# Interface mutations in a minibinder against a RidA family protein

A phenylalanine, the only one in the site, marks the surface of the RidA family protein targeted here. It sits on a helix with small nonpolar residues to one side, polar residues to the other and loops at either end. The binder is a 77-residue miniprotein. Nothing described here has been made or assayed, and all structures and binding effects are computed.

Target sequence: MTHALINPDGLHDPVPFGYSHTAVVPAGTELVLIAGQYGSGPDGAVVSTDFTEQVKQAFFNVGVALAAHGLDLGHVVQLRTYVVNHDVSKLGPIAEAVREGWGANPPTQTLIGVASLAAPDVLFEVEALAARP

Starting binder sequence: GDEDDEFFTPEDREELERAAAQGRDALYDRGKQINKRLARAKREASGDPEASARVSRALERQVELVMRLAEEVERRQ

Here is the predicted structure of the unmutated complex.
Amino acid sequence: MTHALINPDGLHDPVPFGYSHTAVVPAGTELVLIAGQYGSGPDGAVVSTDFTEQVKQAFFNVGVALAAHGLDLGHVVQLRTYVVNHDVSKLGPIAEAVREGWGANPPTQTLIGVASLAAPDVLFEVEALAARP
Amino acid sequence: GDEDDEFFTPEDREELERAAAQGRDALYDRGKQINKRLARAKREASGDPEASARVSRALERQVELVMRLAEEVERRQ
Repeated sequence: MTHALINPDGLHDPVPFGYSHTAVVPAGTELVLIAGQYGSGPDGAVVSTDFTEQVKQAFFNVGVALAAHGLDLGHVVQLRTYVVNHDVSKLGPIAEAVREGWGANPPTQTLIGVASLAAPDVLFEVEALAARP
Repeated sequence: GDEDDEFFTPEDREELERAAAQGRDALYDRGKQINKRLARAKREASGDPEASARVSRALERQVELVMRLAEEVERRQ
């Protein structure tokens, strides 16, 4: 593991909410930047009109992008999630995807509600920053 | 060859198809297992450009199949 996750005692416990407060990446670490992934199918259209299914595919696509660099989800230090017309019902599917991918050691994350993404049927996008050990 | 790819085998493809028949969660679980294996193969191939290229093509074929199967699971629902 090339980075340390640190949740200061003075801040609330973020892990049940699917994130960590901080990650420390040592100097000289190679960073792998992963452009925002959405629930794309083979032609670039979404695999589903359902938000939850787009989330699942988007996180799978992050895993593919990592594997192309010989990395896995454990190397991710930061996520940014973009949710079209965010409301609290969108939190569960995202938290579940993070739990499945990272268990008790989620990366840092910011969730941002947006009006739209690159195409009108894209409901979710996730961007990742990884550190190579 | 293509159908006997060292890093993404006919057995891998058959297992993904079986997982898709069980549902999208099973599909992604199997796909993630294959991704983990391909990530390791990519690391091991870092000093061998030809092997690295074969792993990359295998990853491309794997993700294309997972995407296609995910669309098929969607249509069944």

The binder faces the site with helix 3 (contacts from Arg24 to Arg43) and helix 4 (Leu59 to Glu74). Mutations always refer to the binder. Each variant is built on, and compared with, the incumbent, the best design so far.

## 1. N35L

Binder Asn35, in helix 3, rests against target Phe60. Once N35L is introduced, the predicted interaction persists essentially unaltered, and the starting design remains the incumbent. Leucine reaches target Gly63 and Val64 as well as Phe60, but the wider nonpolar contact brings no evident benefit.

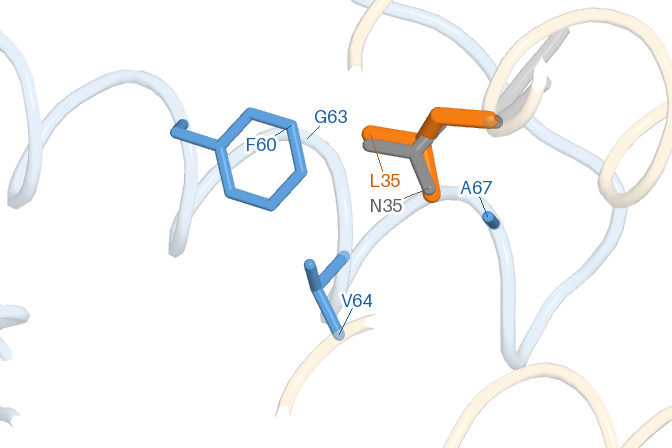
N35L beside target Phe60, Gly63, Val64 and Ala67, with the old side chain gray, the new one orange and target residues blue. The close-ups each come from a single predicted structure, whose polar contacts are dashed; some don't hold up in repeat predictions, and the text doesn't count them.

## 2. N35F+E74K

Alongside Asn35, this variant replaces Glu74, which hydrogen-bonds from helix 4 to target loop residue Ser48. The computed binding outlook is strongly negative. No reliable bound arrangement emerges, so the pair is dropped without revealing which mutation is responsible.

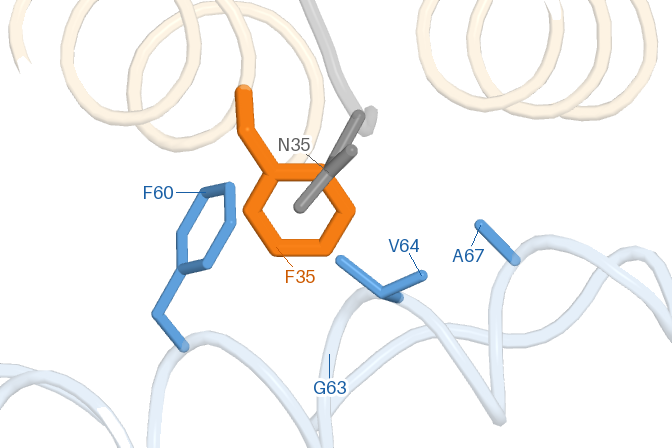
N35F with target Phe60, Gly63, Val64 and Ala67.

## 3. E74K

Here only Glu74, the partner of target Ser48, changes. Assessed against the target, the variant shows a large loss in predicted affinity and again cannot be placed with confidence. E74K thus suffices for a loss like the previous one, leaving N35F unjudged. Lysine cannot accept a hydrogen bond from a serine hydroxyl as a carboxylate can, which may be the cause.

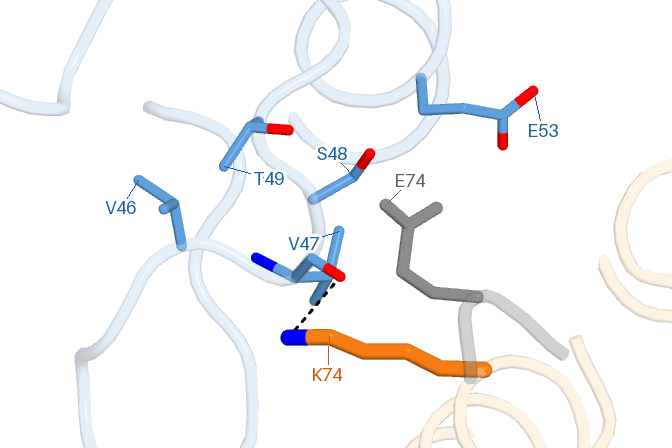
E74K with target Val47, Ser48, Thr49 and Glu53.

## 4. K42M

Lys42, in helix 3, lies against target Ala68 and Gly70. The model marks K42M as probably a better binder, and it becomes the incumbent. Methionine keeps the same partners. Neither offers a countercharge, so an uncharged chain of similar length plausibly covers them at a lower desolvation cost.

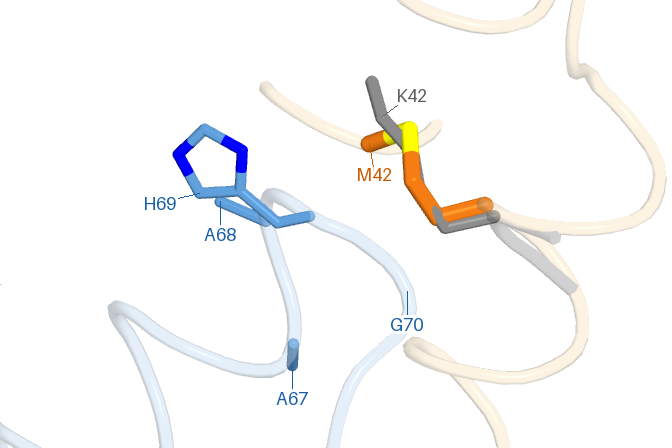
K42M with target Ala67, Ala68, His69 and Gly70.

## 5. R24S+E71Q

Arg24 forms a salt bridge with target Glu53, while Glu71, in helix 4, touches target Pro42 and Val47. R24S+E71Q is predicted to render the binder more potent at binding, and both mutations are carried forward. Ser24 hydrogen-bonds to target Glu53 and Lys56, and Gln71 retains only Val47. Serine may suit the mixed charges better than arginine, and glutamine removes a charge beside a nonpolar loop, but their contributions cannot be separated.

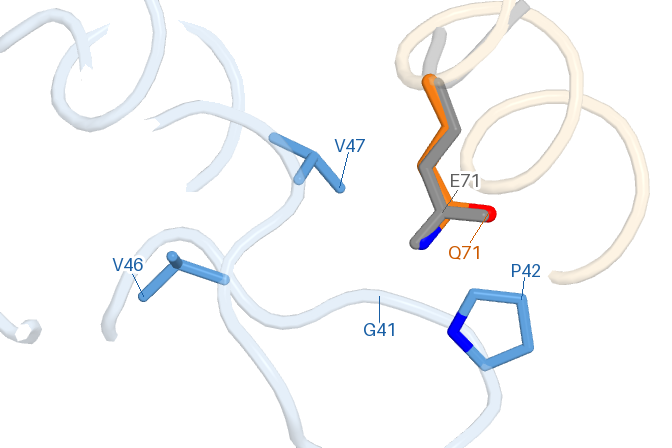
E71Q with target Gly41, Pro42, Val46 and Val47.

## 6. N35R+A39Q

In the incumbent, Asn35 contacts target Phe60 and Val64, and Ala39, a turn further on, contacts target Ala67 and Gly70. Once both mutations are introduced, the modelled interaction weakens sharply, and the variant is rejected. No dependable complex is obtained. Long polar side chains may crowd this closely fitted, largely nonpolar stretch, though either mutation could be responsible.

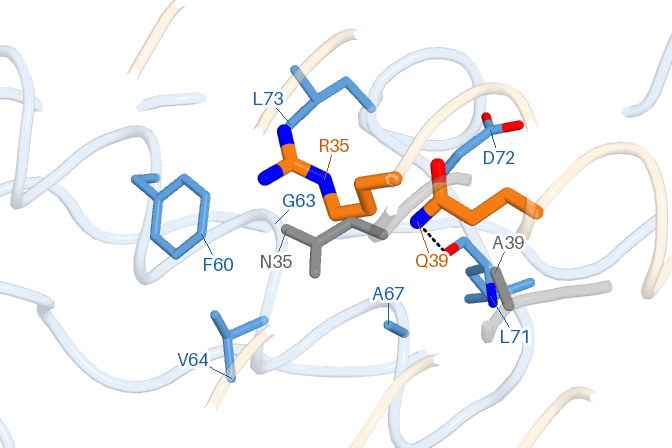
N35R+A39Q with target Phe60, Gly63, Val64, Ala67 and Leu71 to Leu73.

## 7. V66H+M67W

On helix 4, Val66 touches target Phe60, and Met67 lies along the target loop from Ser40 to Pro42. The predicted binding outlook is positive, and the variant becomes the incumbent. His66 keeps Phe60 and adds a hydrogen bond to target Gln57, while Trp67 keeps the loop and extends to target Val47 and Gln57. Binder Lys36 also meets target Asp72, although Asn35, Ala39 and Val63 shed some contacts. The larger rings probably fill the space between loop and helix more fully, but the credit belongs to the pair.

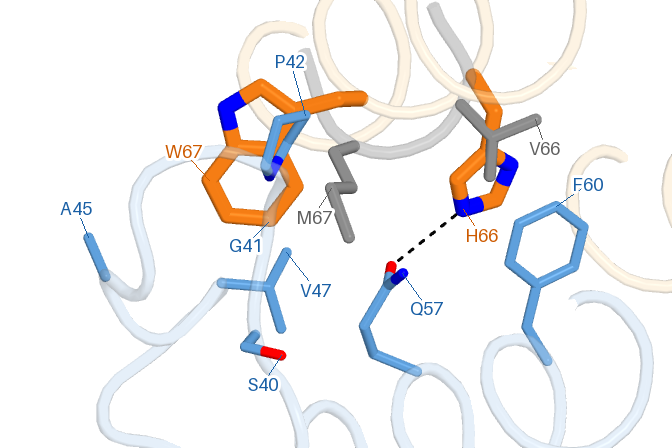
V66H+M67W with target Ser40, Gly41, Pro42, Val47, Gln57 and Phe60.

## 8. A39S+W67E

Ala39 now touches only target Ala67, whereas binder Trp67 spans the loop and target Gln57. This variant returns a loss in computed affinity and is discarded. Ser39 adds a hydrogen bond to the backbone of target Leu71, but Glu67 reaches only target Gly41 and Pro42, and binder His66 loses its hydrogen bond. Trading a broad ring for a carboxylate is the likelier cause, though it is not tested alone.

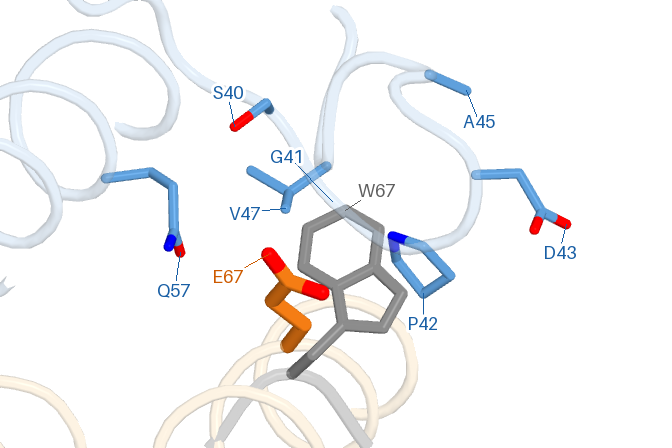
W67E with target Ser40, Gly41, Pro42, Val47 and Gln57.

## 9. E64Y+E74K

Glu64, in helix 4, has no persistent target partner, and Glu74 still bonds to target Ser48. The prediction is of a probably worse binder, so the incumbent stands. Tyr64 reaches target Pro42, and Lys74 touches Ser48 without bonding to it. Binder His66 loses its hydrogen bond, and Trp67 loses target Ser40 and Val47. A complex is obtained this time, but the result again fits a preference for glutamate at 74.

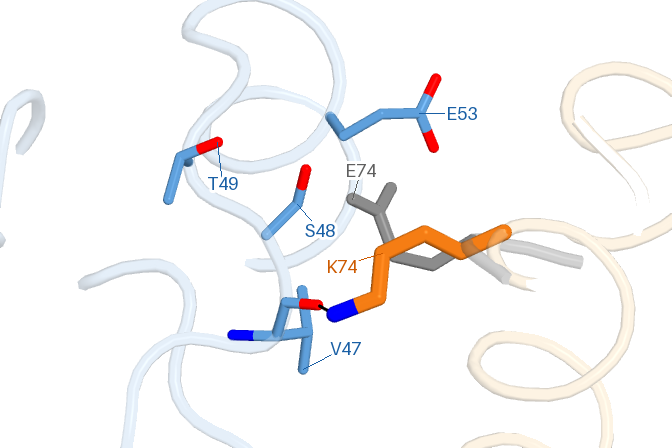
E74K with target Val47, Ser48, Thr49 and Glu53.

## 10. E64Y+A70L

The same mutation of the unengaged Glu64 is paired with one at Ala70, which only grazes target Val47 and Gln57. E64Y+A70L renders the binder less potent in the model and is not kept. Tyr64 meets target Pro42 and Leu70 meets Val47, but binder Trp67 leaves target Ser40 and Gly41, and Ser24 loses target Lys56. Added bulk on either side of the tryptophan may displace it.

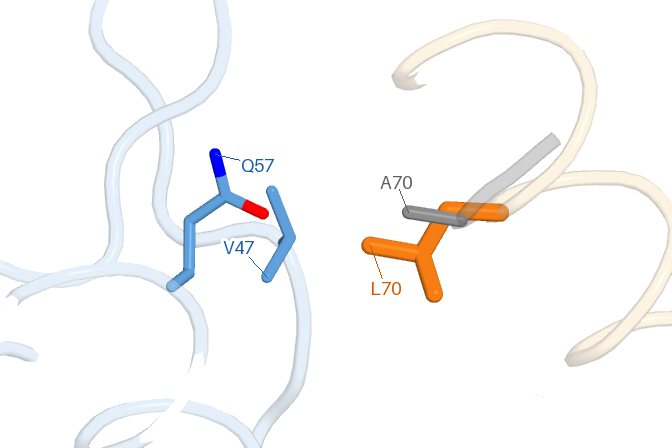
A70L with target Val47 and Gln57.

## 11. S24M

Ser24 hydrogen-bonds to target Glu53 and Lys56. Once S24M is introduced, the predicted interaction weakens, so serine stays. Methionine lies against Glu53 but makes neither bond. Binder His66 also loses its hydrogen bond, and Glu74 sits close to the like charge of target Glu53. This charged patch appears to prefer a small polar partner.

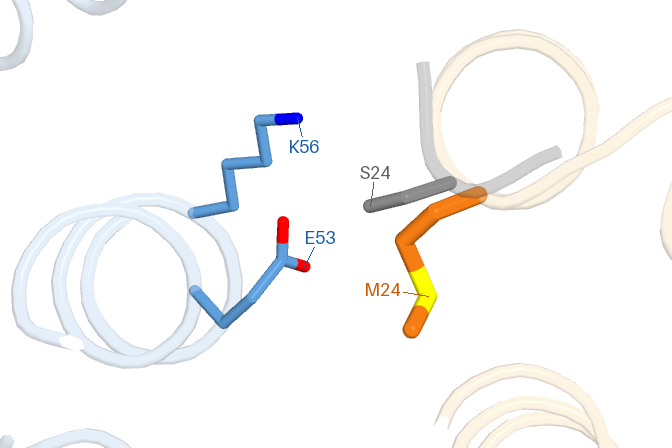
S24M with target Glu53 and Lys56.

## 12. D25N+K32F

Asp25 and Lys32, both in helix 3, form salt bridges with target Lys56 and Glu100, respectively. The modelled binding outlook is neutral, and the incumbent is retained. Asn25 hydrogen-bonds to Lys56, while Phe32 contacts target Phe59, Phe60 and Leu73. The new packing may offset the lost ion pairs, or those pairs may contribute little.

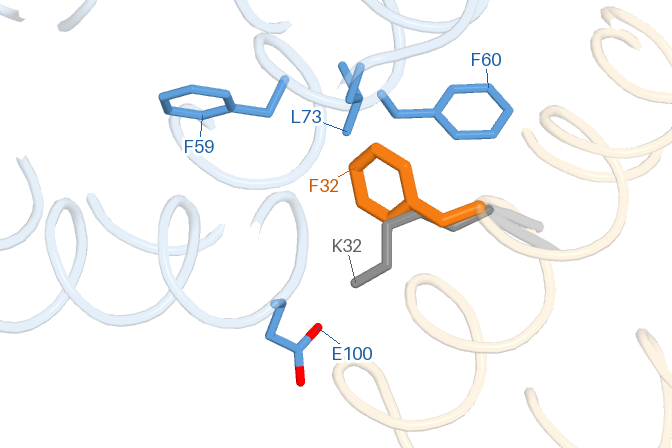
K32F with target Phe59, Phe60, Leu73 and Glu100.

## 13. Q62W

Gln62, in helix 4, touches target Phe60. Evaluated against the target, Q62W gives a loss in predicted affinity and is set aside. Tryptophan adds target Val64, but binder Leu59 loses that residue, and the contacts from binder Lys36 to target Asp72 and binder His66 to target Gln57 lapse. The ring seems to compete with existing packing.

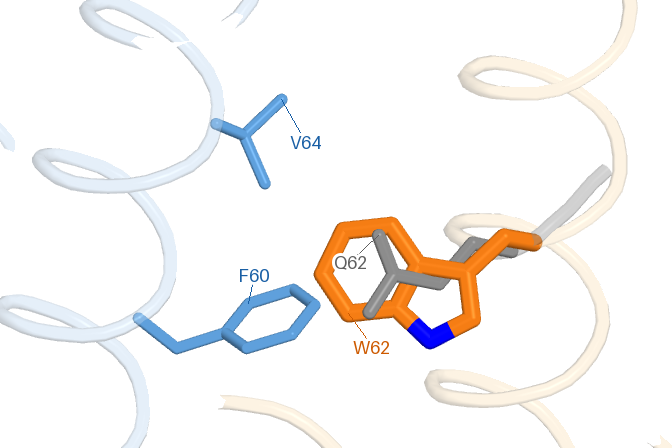
Q62W with target Phe60 and Val64.

## 14. K36L

Lys36, in helix 3, rests on target Asp72. K36L is computed to be probably a neutral change and is not adopted. Leucine keeps the contact, suggesting that charge matters little here. Binder Trp67 gains target Ala45 and Val46, while the Lys32 salt bridge and His66 hydrogen bond disappear. Losing the latter therefore does not always mean a worse prediction.

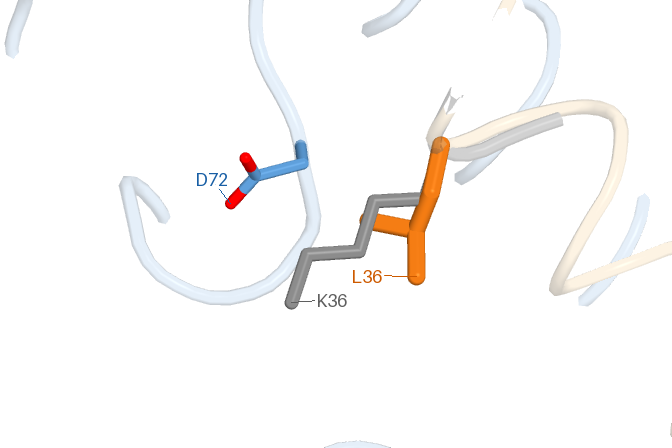
K36L with target Asp72.

## 15. Y28F+A70L

Tyr28, in helix 3, lies across target Lys56, Gln57 and Phe60 and hydrogen-bonds to Gln57, which binder Ala70 only brushes. Y28F+A70L is expected to render the binder far less potent and is rejected. Phe28 keeps the packing without the bond, and Leu70 contacts target Val47. Binder Trp67 loses target Ser40 and Gln57, and Ser24 loses target Lys56. The missing hydroxyl and crowding by leucine may both contribute.

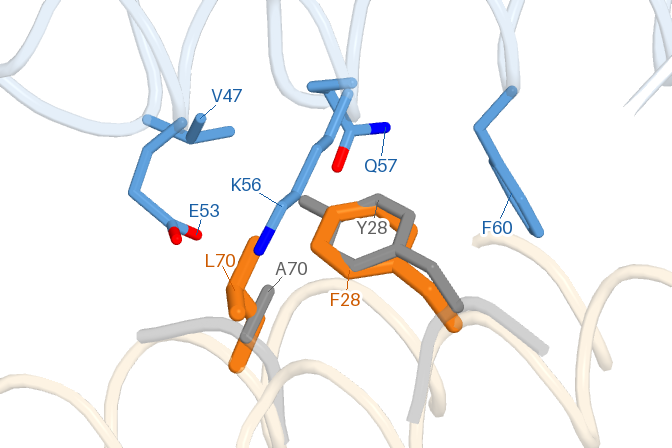
Y28F+A70L with target Val47, Glu53, Lys56, Gln57 and Phe60.

## 16. Y28N

This variant changes only Tyr28, with its packing and its bond to target Gln57. Once Y28N is introduced, the computed interaction weakens, and tyrosine stays. Asparagine scarcely reaches target Lys56, Phe60 and Glu100, and binder His66 also loses its bond to Gln57. The side chain is probably too short to stand in for the ring.

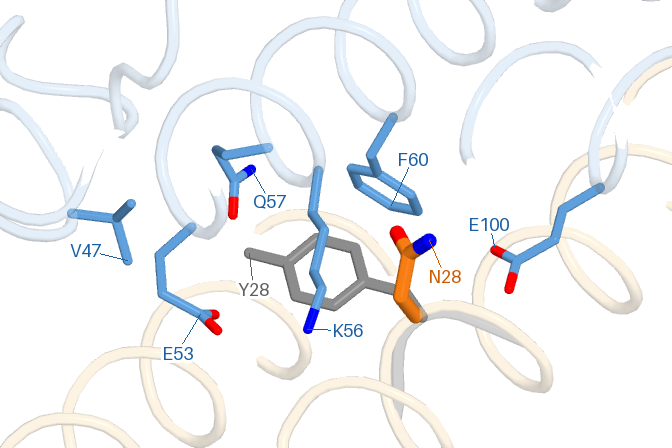
Y28N with target Lys56, Gln57, Phe60 and Glu100.

## 17. Y28F+E74K

Tyr28 and Glu74 hydrogen-bond to target Gln57 and Ser48, respectively. The predicted binding outlook is strongly negative, and the incumbent holds. Both new residues keep the packing but lose the bonds. Both Y28F variants fare very poorly, which suggests the hydroxyl matters. However, Y28F is never tested alone, and Y28N loses the same bond at a smaller cost, so the accompanying mutations may share the responsibility.

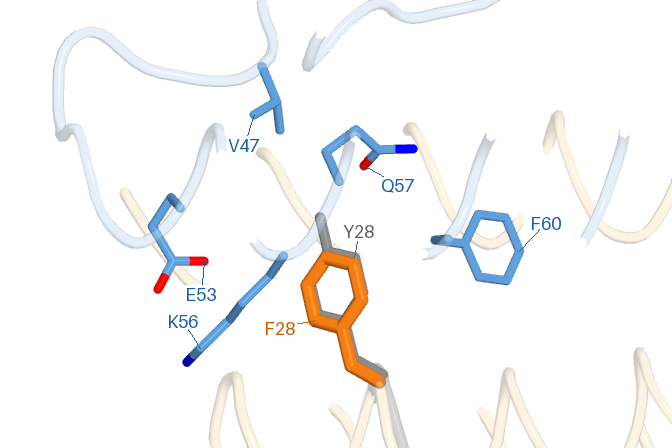
Y28F with target Val47, Glu53, Lys56, Gln57 and Phe60.

## The best design and what the target favors

The best design is variant 7, which carries R24S+K42M+V66H+M67W+E71Q. It is predicted to bind far better than the starting design, through a confidently modelled interface.

Final binder sequence: GDEDDEFFTPEDREELERAAAQGSDALYDRGKQINKRLARAMREASGDPEASARVSRALERQVELHWRLAQEVERRQ

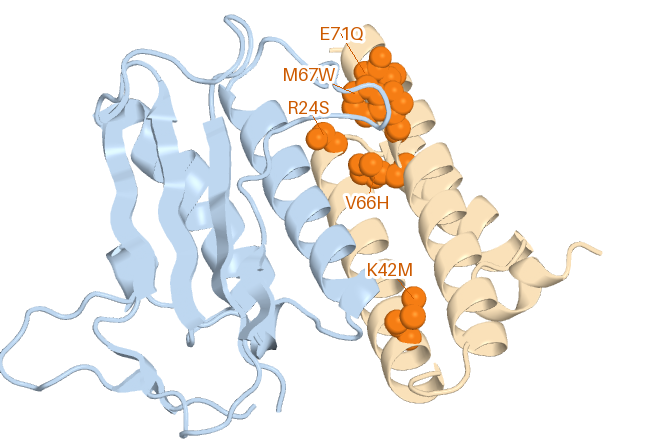
The final complex, with the target pale blue, the binder pale orange and side chains that differ from the start as orange spheres.

The predictions favor a binder that surrounds target Phe60 and Gln57 with tyrosine at 28 and histidine at 66, each packing and hydrogen-bonding, together with tryptophan at 67 against the target's Ser40 to Pro42 loop and Val47. At the edges they favor glutamate at 74 for target Ser48, a small polar residue at 24 for target Glu53 and Lys56, and methionine over lysine at 42 for target Ala68 and Gly70. Glutamine at 71 is supported only jointly with Ser24.

Positions 25, 32 and 36 tolerate the uncharged replacements tried, and 35 accepts leucine. The predictions argue against lysine at 74, replacing Tyr28, methionine at 24 and tryptophan at 62. On the evidence of paired mutations only, they also disfavor glutamate at 67, long polar residues at 35 and 39, and extra bulk at 64 and 70, where new contacts come with the loss of those made by Trp67.